# Side-chain recognition between a minibinder and a YutD family protein

The target is a YutD family protein from the Terrabacteria group.

Target sequence: MIIVNGKVFELVKEYREAFNEQVFREKYTEALDKYDVIVGDISSNILRLKGFTTKDPTSPNYVKNIPDYINESCNYNCPYFILKRVKNNE

Starting binder sequence: SLIEKMKRNFLEDRRDDLILRVQDLKMMIQMAEADPENAEEHLRNIMQTLRQYLRREERAIAYFQAKLAEAEAAENQ

Predicted starting complex, target first:
């Protein structure tokens, strides 16, 4: 379990050992606060974060768009991870 | 209305994503400035990143326009 800014996340997917908790905490900002899913990828030696939602199918940030995000914005071998918020939604 | 909420959420999502992308670019620029001996490699990485972000925004706009059109058509039926 990962706790940031009063929110609890669970690591639900990790590809090629992408997740480093300290680096994630350093990159986390309030711009991610409203999202219940966070995808991170390692590209060009930096961690990039993007928020996704389970609650609005009309949003380009809807979780069903995660595969397209990874395929179009990250190379096929890009390390990535997916976190899902668990405490504030239960 | 639903359409007005969709438009507001879209704009807020774009704002929050831009905040994150600005942070990515600041870090890439900082890395390039700290390592001038490899400046060409850093420039190539930045250019690739900008092309990716352009494609991301183009796709987000197209996705939203399609969803908006569906909602508008449903409202008129």
């Amino acid at each position: 379990m990962i706790i940031v800014n009063g929110k609890v996340f669970e690591l639900v997917k990790e590809y090629r050992e992408a997740f480093n908790e300290q680096v994630f905490r350093e990159k986390y900002t309030e711009a991610l606060d409203k999202y219940d899913v966070i995808v991170g990828d390692i590209s060009s030696n930096i961690l990039r974060l993007k928020g996704f939602t389970t609650k609005d199918p009309t949003s380009p940030n809807y979780v069903k768009n995660i595969p397209d995000y990874i395929n179009e914005s990250c190379n096929y071998n890009c390390p990535y991870f997916i976190l899902k918020r668990v405490k504030n939604n239960e | 209305s639903l359409i007005e909420k969709m438009k507001r959420n879209f704009l807020e999502d774009r704002r929050d994503d831009l905040i994150l992308r600005v942070q990515d670019l600041k870090m890439m620029i900082q890395m390039a400035e700290a390592d001038p001996e490899n400046a060409e490699e850093h420039l190539r990485n930045i250019m690739q990143t900008l092309r990716q972000y352009l494609r991301r925004e183009e796709r987000a706009i197209a996705y939203f326009q399609a969803k908006l059109a569906e909602a508008e058509a449903a409202e008129n039926q």

All structures and outcomes here are computed by a structural model: they are plausible predictions that no measurement has confirmed.

## The second helix, opposite the target's Arg48 and Glu72

The first mutant changes binder tyrosine 53 to tryptophan. The tyrosine only grazes target Arg48. The calculation strongly disfavors the mutant and cannot place it reliably on the target. So faint a contact hardly explains this, though the larger ring may crowd the interface or the binder's own helices.

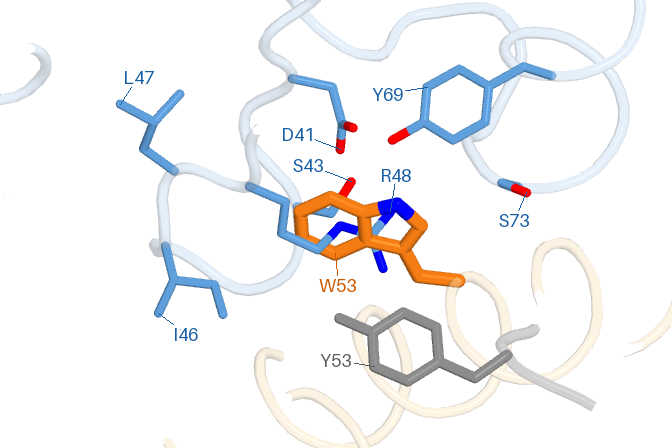
Tyrosine 53 to tryptophan, overlaid on the parent's pose near target Ile46, Arg48 and Tyr69, with the old side chain gray, the new one orange and target residues blue. Dashes in these pictures mark polar contacts in a single prediction; the discussion ignores those that don't recur across predictions.

Binder arginine 59, which forms a salt bridge with target Glu72, is changed to lysine. This mutant is favored and becomes the parent. Lysine keeps the bridge, while binder Arg56 loses its hydrogen bond to target Ser73. The smaller charged group may fit better here, but the contacts show no clear cause.

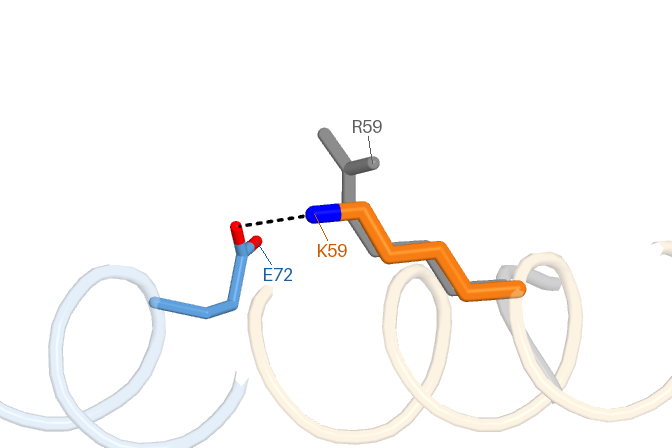
Arginine 59 to lysine, beside target Glu72.

## The target's Pro60 loop and the middle of the first helix

Binder phenylalanine 10 to leucine is paired with aspartate 24 to proline. Phe10 rests on target Pro60, while Asp24 forms a salt bridge with target Lys27 and lies against Ile46 and Arg48. The pair is heavily disfavored, and no dependable complex emerges. Proline removes the charge and probably disrupts the helix, although the lost aromatic ring may also matter.

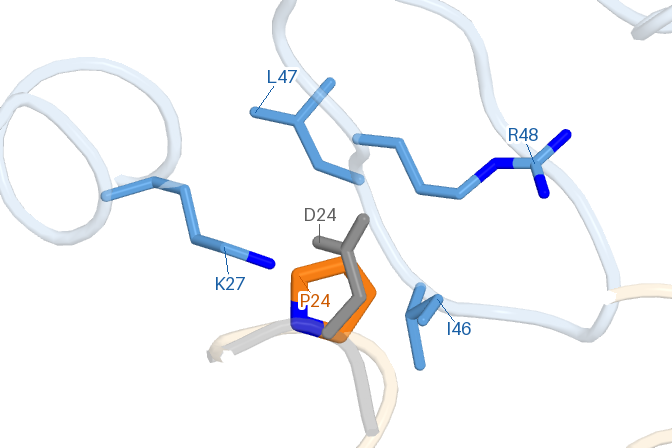
Aspartate 24 to proline, overlaid on the parent's pose near target Lys27, Ile46 and Arg48.

The next mutant takes binder glutamine 48 to lysine and tyrosine 63 to arginine. Gln48 brushes target Asn75. Tyr63 hydrogen-bonds to the backbone of target Pro57 and covers Thr58, Ser59, Pro60 and Asn65. The calculation disfavors this mutant. Lys48 still only brushes Asn75, and Arg63 pairs with target Asp68 instead of covering the loop, which binder Met6, Phe10 and Ala60 also release. A salt bridge seems a poor exchange for a ring fitted against this surface.

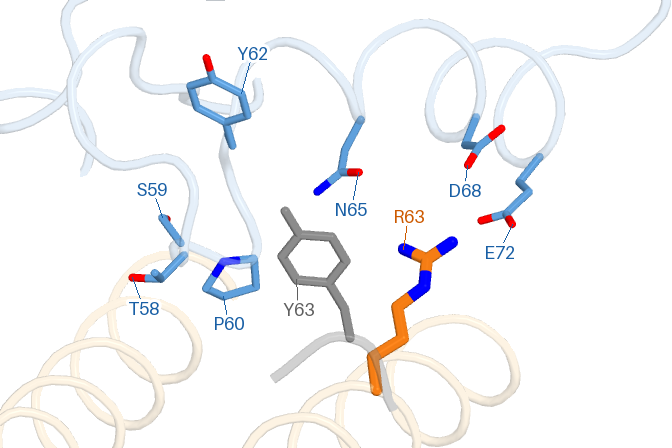
Tyrosine 63 to arginine, with target Thr58, Pro60, Asn65 and Asp68.

Binder asparagine 9, in marginal contact with target Asp56, becomes lysine, and aspartate 24, the partner of target Lys27, becomes tyrosine. The mutant is strongly disfavored, and its placement is uncertain. Tyrosine suits a helix better than proline does, so lost charge or added bulk may be responsible, though Lys9 cannot be excluded.

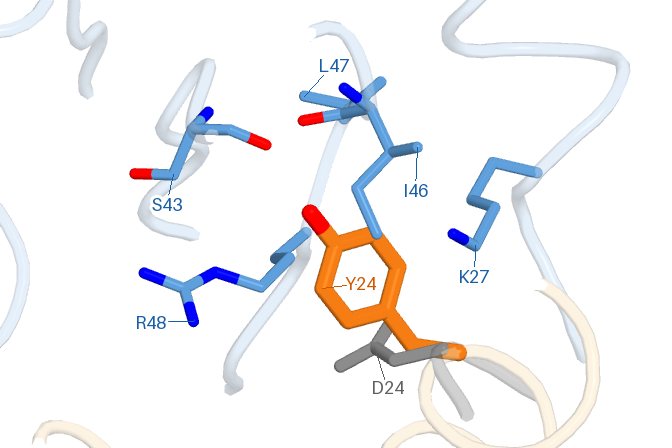
Aspartate 24 to tyrosine, overlaid on the parent's pose near target Lys27, Ile46 and Arg48.

Binder leucine 20 to asparagine comes with tyrosine 53 to arginine. Leu20 nestles against target Ala31 and Leu32, and in this parent Tyr53 leans on target Arg48. The calculation disfavors the combination by a wide margin, finding no trustworthy pose. Either substitution could be at fault: asparagine brings a polar amide to a nonpolar patch, and arginine brings positive charge toward another arginine.

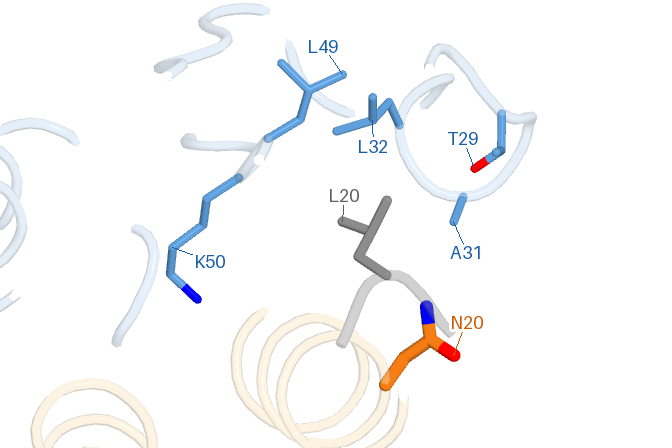
Leucine 20 to asparagine, overlaid on the parent's pose near target Ala31, Leu32 and Leu49.

Binder phenylalanine 10 to asparagine and leucine 20 to glutamate alter the contacts with target Pro60 and with Ala31 and Leu32, respectively. This mutant is sharply disfavored and has no well-defined position on the target. Both new side chains are probably costly to withdraw from water onto surfaces that offer them few polar partners.

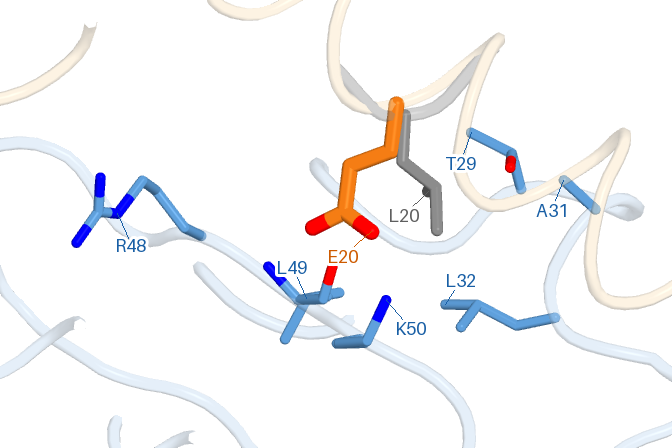
Leucine 20 to glutamate, overlaid on the parent's pose near target Ala31, Leu32 and Lys50.

## The target's surface from Lys27 to Tyr35

Binder methionine 27, lying against target Ile46, becomes glutamate, while arginine 55, now salt-bridged to target Glu72, becomes phenylalanine. The calculation favors the pair, and both substitutions are carried forward. Glu27 still touches Ile46 and adds a salt bridge to target Lys27, and Phe55 rests on Glu72. Binder Gln52 gains a hydrogen bond to target Asn75, and binder Lys59 a salt bridge to target Asp68. A polar partner for Lys27 may help, as may less crowding of positive charge around Glu72, but their effects cannot be separated.

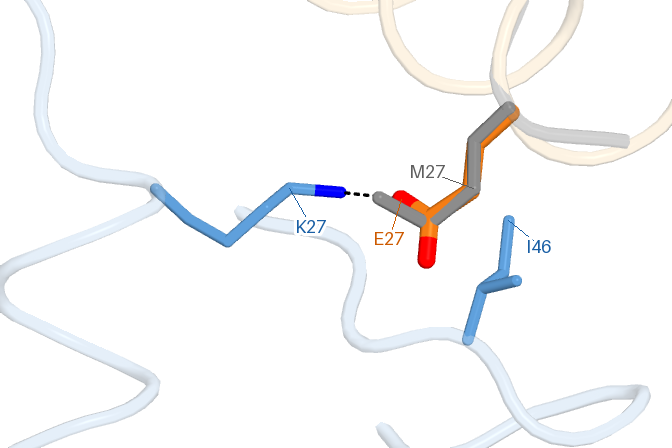
Methionine 27 to glutamate, with target Lys27 and Ile46.

The next mutant combines binder aspartate 16 to asparagine, threonine 49 to glutamine and glutamate 58 to lysine. Asp16 touches target Ala31 and pairs with Lys34, Thr49 scarcely reaches target Arg48, and Glu58 has no stable partner on the target. The mutant is favored and takes over as parent. Asn16 keeps the Ala31 contact and both touches and hydrogen-bonds to target Tyr35, while binder Glu12 takes up a salt bridge with Lys34. The longer Gln49 lies along Arg48 and hydrogen-bonds to it, and Lys58 stays clear of the target. Binder Arg15 and Arg21 also cease to sit near the like charges of target Lys34 and Lys50. The gain may be shared among these changes.

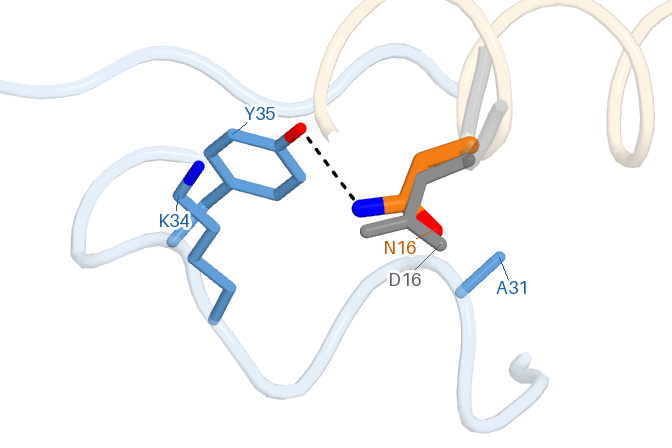
Aspartate 16 to asparagine, with target Ala31, Lys34 and Tyr35.

Binder isoleucine 19, on target Ala31, becomes phenylalanine, and phenylalanine 55, on target Glu72, becomes leucine. The calculation is indifferent, so the parent stays. Phe19 extends its contact to target Thr29, while Leu55 makes no lasting contact. Either the effects cancel or neither position is demanding.

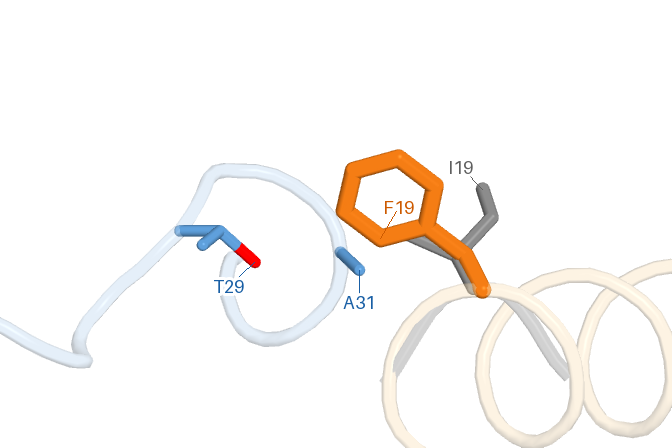
Isoleucine 19 to phenylalanine, with target Thr29 and Ala31.

Binder glutamine 23, which skims target Thr29, is changed to valine. The mutant is neither favored nor disfavored, and it is not kept. Valine skims target Lys27 instead, suggesting a peripheral position that contributes little with either side chain.

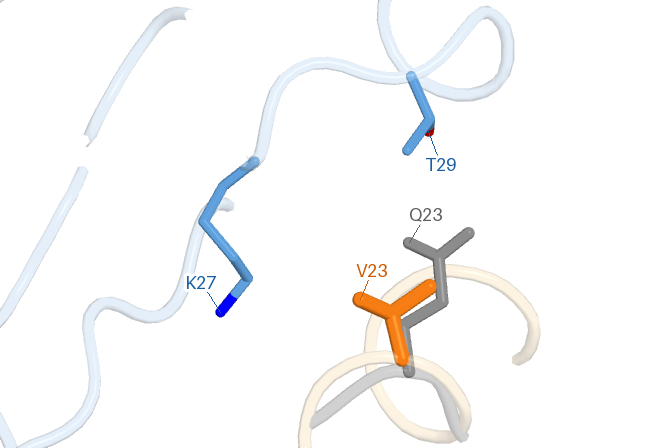
Glutamine 23 to valine, with target Lys27 and Thr29.

## Across both binder helices

Binder glutamate 27 to tyrosine is joined by alanine 60 to glutamate and tyrosine 63 to histidine. Glu27 contacts target Lys27 and Ile46, Ala60 sits on target Pro60, and Tyr63 covers the surrounding loop. The calculation disfavors this mutant. Tyr27 keeps only the Ile46 contact, and Glu60 stays on Pro60 while adding a salt bridge to target Lys50. His63 merely grazes target Thr58 and Pro60. Reduced coverage of the loop is a plausible cause, as with Arg63, though it is not isolated.

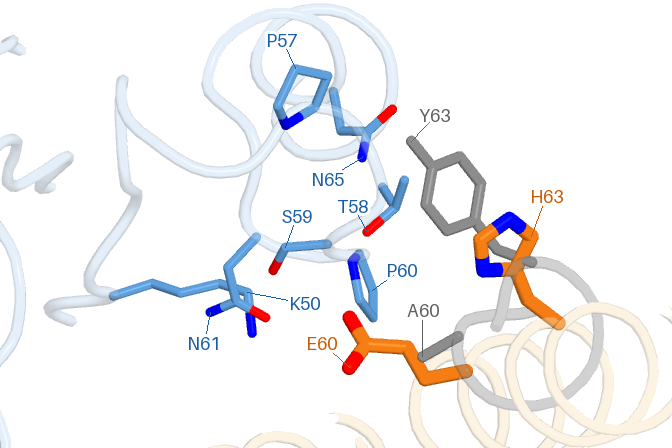
Tyrosine 63 to histidine and alanine 60 to glutamate, with target Lys50, Thr58 and Pro60.

Binder serine 1 becomes asparagine, asparagine 16 becomes glutamate, and glutamine 48 becomes lysine. Ser1 is free of the target, Asn16 meets target Ala31 and Tyr35, and Gln48 now hydrogen-bonds to target Asn75. The calculation shows no real preference, and the parent stands. Asn1 remains free, Glu16 retains only Ala31, and Lys48 hardly reaches Asn75. The lost hydrogen bonds appear dispensable.

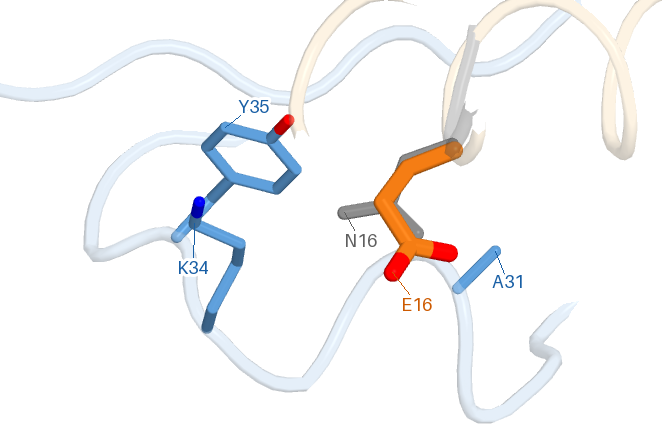
Asparagine 16 to glutamate, with target Ala31, Lys34 and Tyr35.

Another mutant changes binder methionine 6 to tyrosine, glutamine 49 to leucine and alanine 60 to proline. The old residues contact target Thr58, Arg48 and Pro60, respectively. It is strongly disfavored. All the new side chains keep those partners, with Tyr6 also reaching target Asp56 and Leu49 giving up the hydrogen bond. However, binder Asn45, Gln52 and Phe55 lose contacts with target Ser44, Ser73 and Glu72. These losses along the second helix suggest distortion by the new proline, whose backbone cannot donate a helical hydrogen bond.

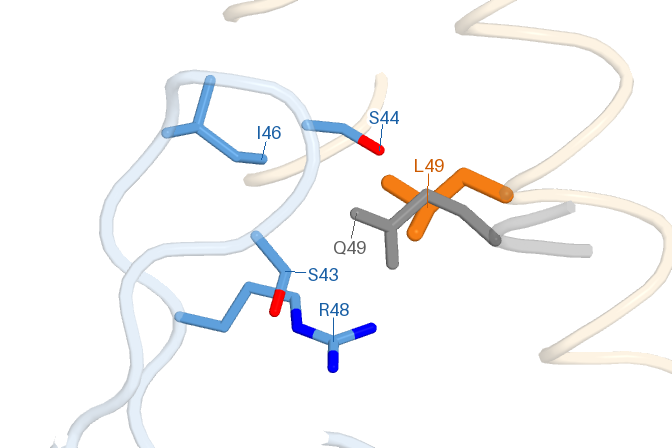
Glutamine 49 to leucine, with target Ser43, Ile46 and Arg48.

Binder leucine 20 to lysine, aspartate 24 to threonine and asparagine 45 to histidine come together. Leu20 lies on target Ala31 and Leu32, Asp24 pairs with target Lys27, and Asn45 touches target Ser44. The calculation weighs heavily against this mutant and yields no credible pose. Charging a nonpolar contact while removing a neighboring salt bridge is the likely problem, with the part played by His45 unknown.

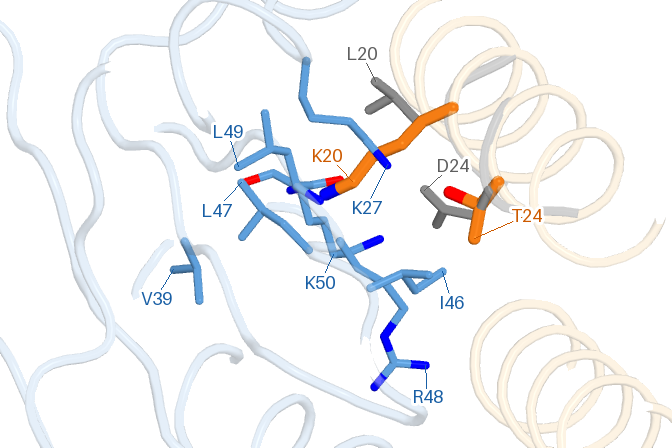
Leucine 20 to lysine and aspartate 24 to threonine, overlaid on the parent's pose near target Lys27, Arg48 and Leu49.

Binder glutamate 4, which has no regular target contact, becomes alanine. Alongside it, glutamine 48 becomes arginine and glutamine 49 becomes phenylalanine, replacing the hydrogen-bond partners of target Asn75 and Arg48. The calculation rates the mutant level with the parent, which is retained. Ala4 stays off the target, the new binder arginine hydrogen-bonds to target Ser44, and Phe49 lies on target Arg48. Position 49 apparently can do without its hydrogen bond.

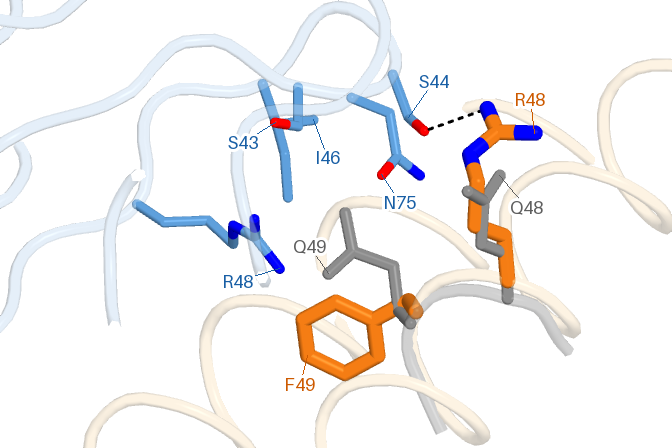
Glutamine 49 to phenylalanine and glutamine 48 to arginine, with target Ser44, Arg48 and Asn75.

## Polar side chains facing the target's strand and loops

Binder arginine 21, hydrogen-bonded to the backbone of target Leu49, becomes glutamate, and glutamate 27, the partner of target Lys27 and Ile46, becomes glutamine. Neither mutant nor parent is preferred, so the parent stays. Glu21 finds no steady partner, while Gln27 keeps Ile46 and hydrogen-bonds to Lys27. A neutral polar group seems adequate at position 27.

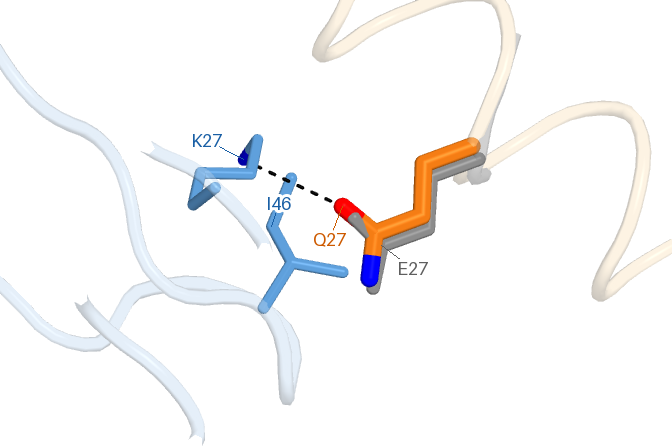
Glutamate 27 to glutamine, with target Lys27 and Ile46.

Binder glutamate 27, with those same contacts, is then shortened to aspartate. The calculation registers essentially no change, and the substitution is not adopted. Asp27 keeps the salt bridge to target Lys27 but loses Ile46, while binder Arg56 trades target Glu72 for Ser73. Touching Ile46 from position 27 appears optional.

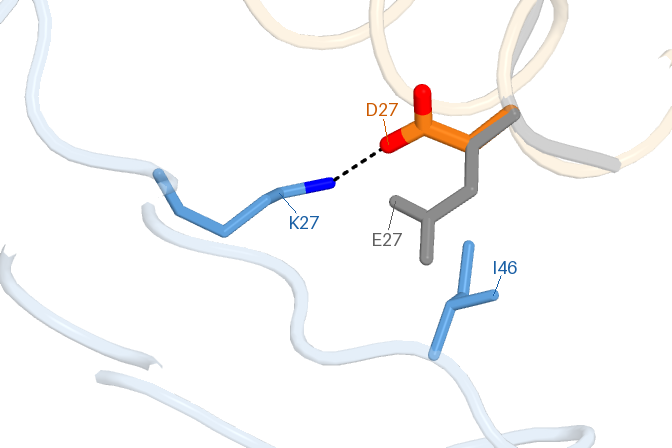
Glutamate 27 to aspartate, with target Lys27 and Ile46.

Binder glutamine 48 to arginine is combined with lysine 67 to arginine. Gln48 hydrogen-bonds to target Asn75, and Lys67 rests on target Thr58. The pair is no more favored than the parent and is set aside. The arginine at 48 again bonds to target Ser44, and Arg67 keeps the Thr58 contact, suggesting that either long basic side chain serves there.

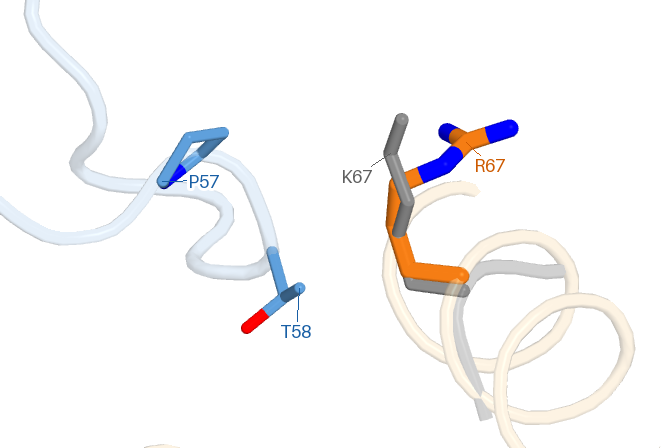
Lysine 67 to arginine, with target Pro57 and Thr58.

## The whole interface

The best design carries Asn16, Glu27, Gln49, Phe55, Lys58 and Lys59. The calculation strongly favors it over the starting binder and predicts its interface with confidence.

Final binder sequence: SLIEKMKRNFLEDRRNDLILRVQDLKEMIQMAEADPENAEEHLRNIMQQLRQYLFREKKAIAYFQAKLAEAEAAENQ

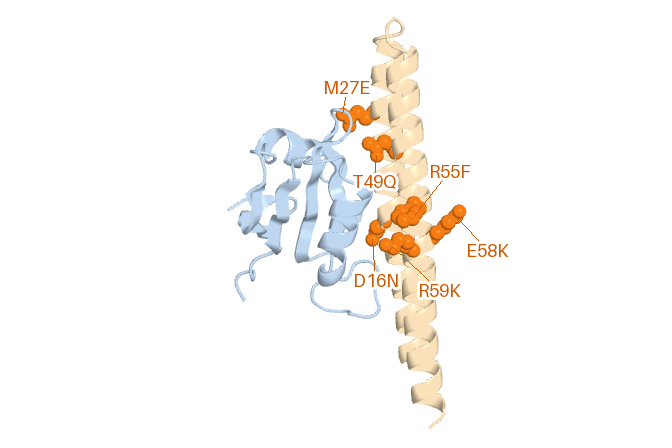
The final complex, with the target pale blue, the binder pale orange and side chains that differ from the start shown as orange spheres.

The predictions favor a nonpolar Leu20 against target Ala31 and Leu32, an acidic Asp24 beside target Lys27, and aromatic Phe10 and Tyr63 on the target's Pro60 loop. Every mutant altering these binder positions is disfavored, though each carries other substitutions too. Single substitutions support keeping binder Tyr53 rather than tryptophan, and choosing Lys59 over arginine opposite target Glu72.

The favored design also sets binder Asp13 against target Lys34 and Tyr35, Asp17 against Lys50, and Met28 and Met31 on Ile46, although these positions are never varied. Binder position 27 accepts glutamate, aspartate or glutamine as a partner for target Lys27, and position 49 accepts glutamine or phenylalanine along target Arg48. Positions 16, 19, 23, 48, 55 and 67 also appear tolerant.

The predictions argue against proline within either helix, polar or charged groups on the nonpolar contacts at binder positions 10 and 20, loss of the acid at 24, and giving up Tyr63's coverage of the loop for a new salt bridge.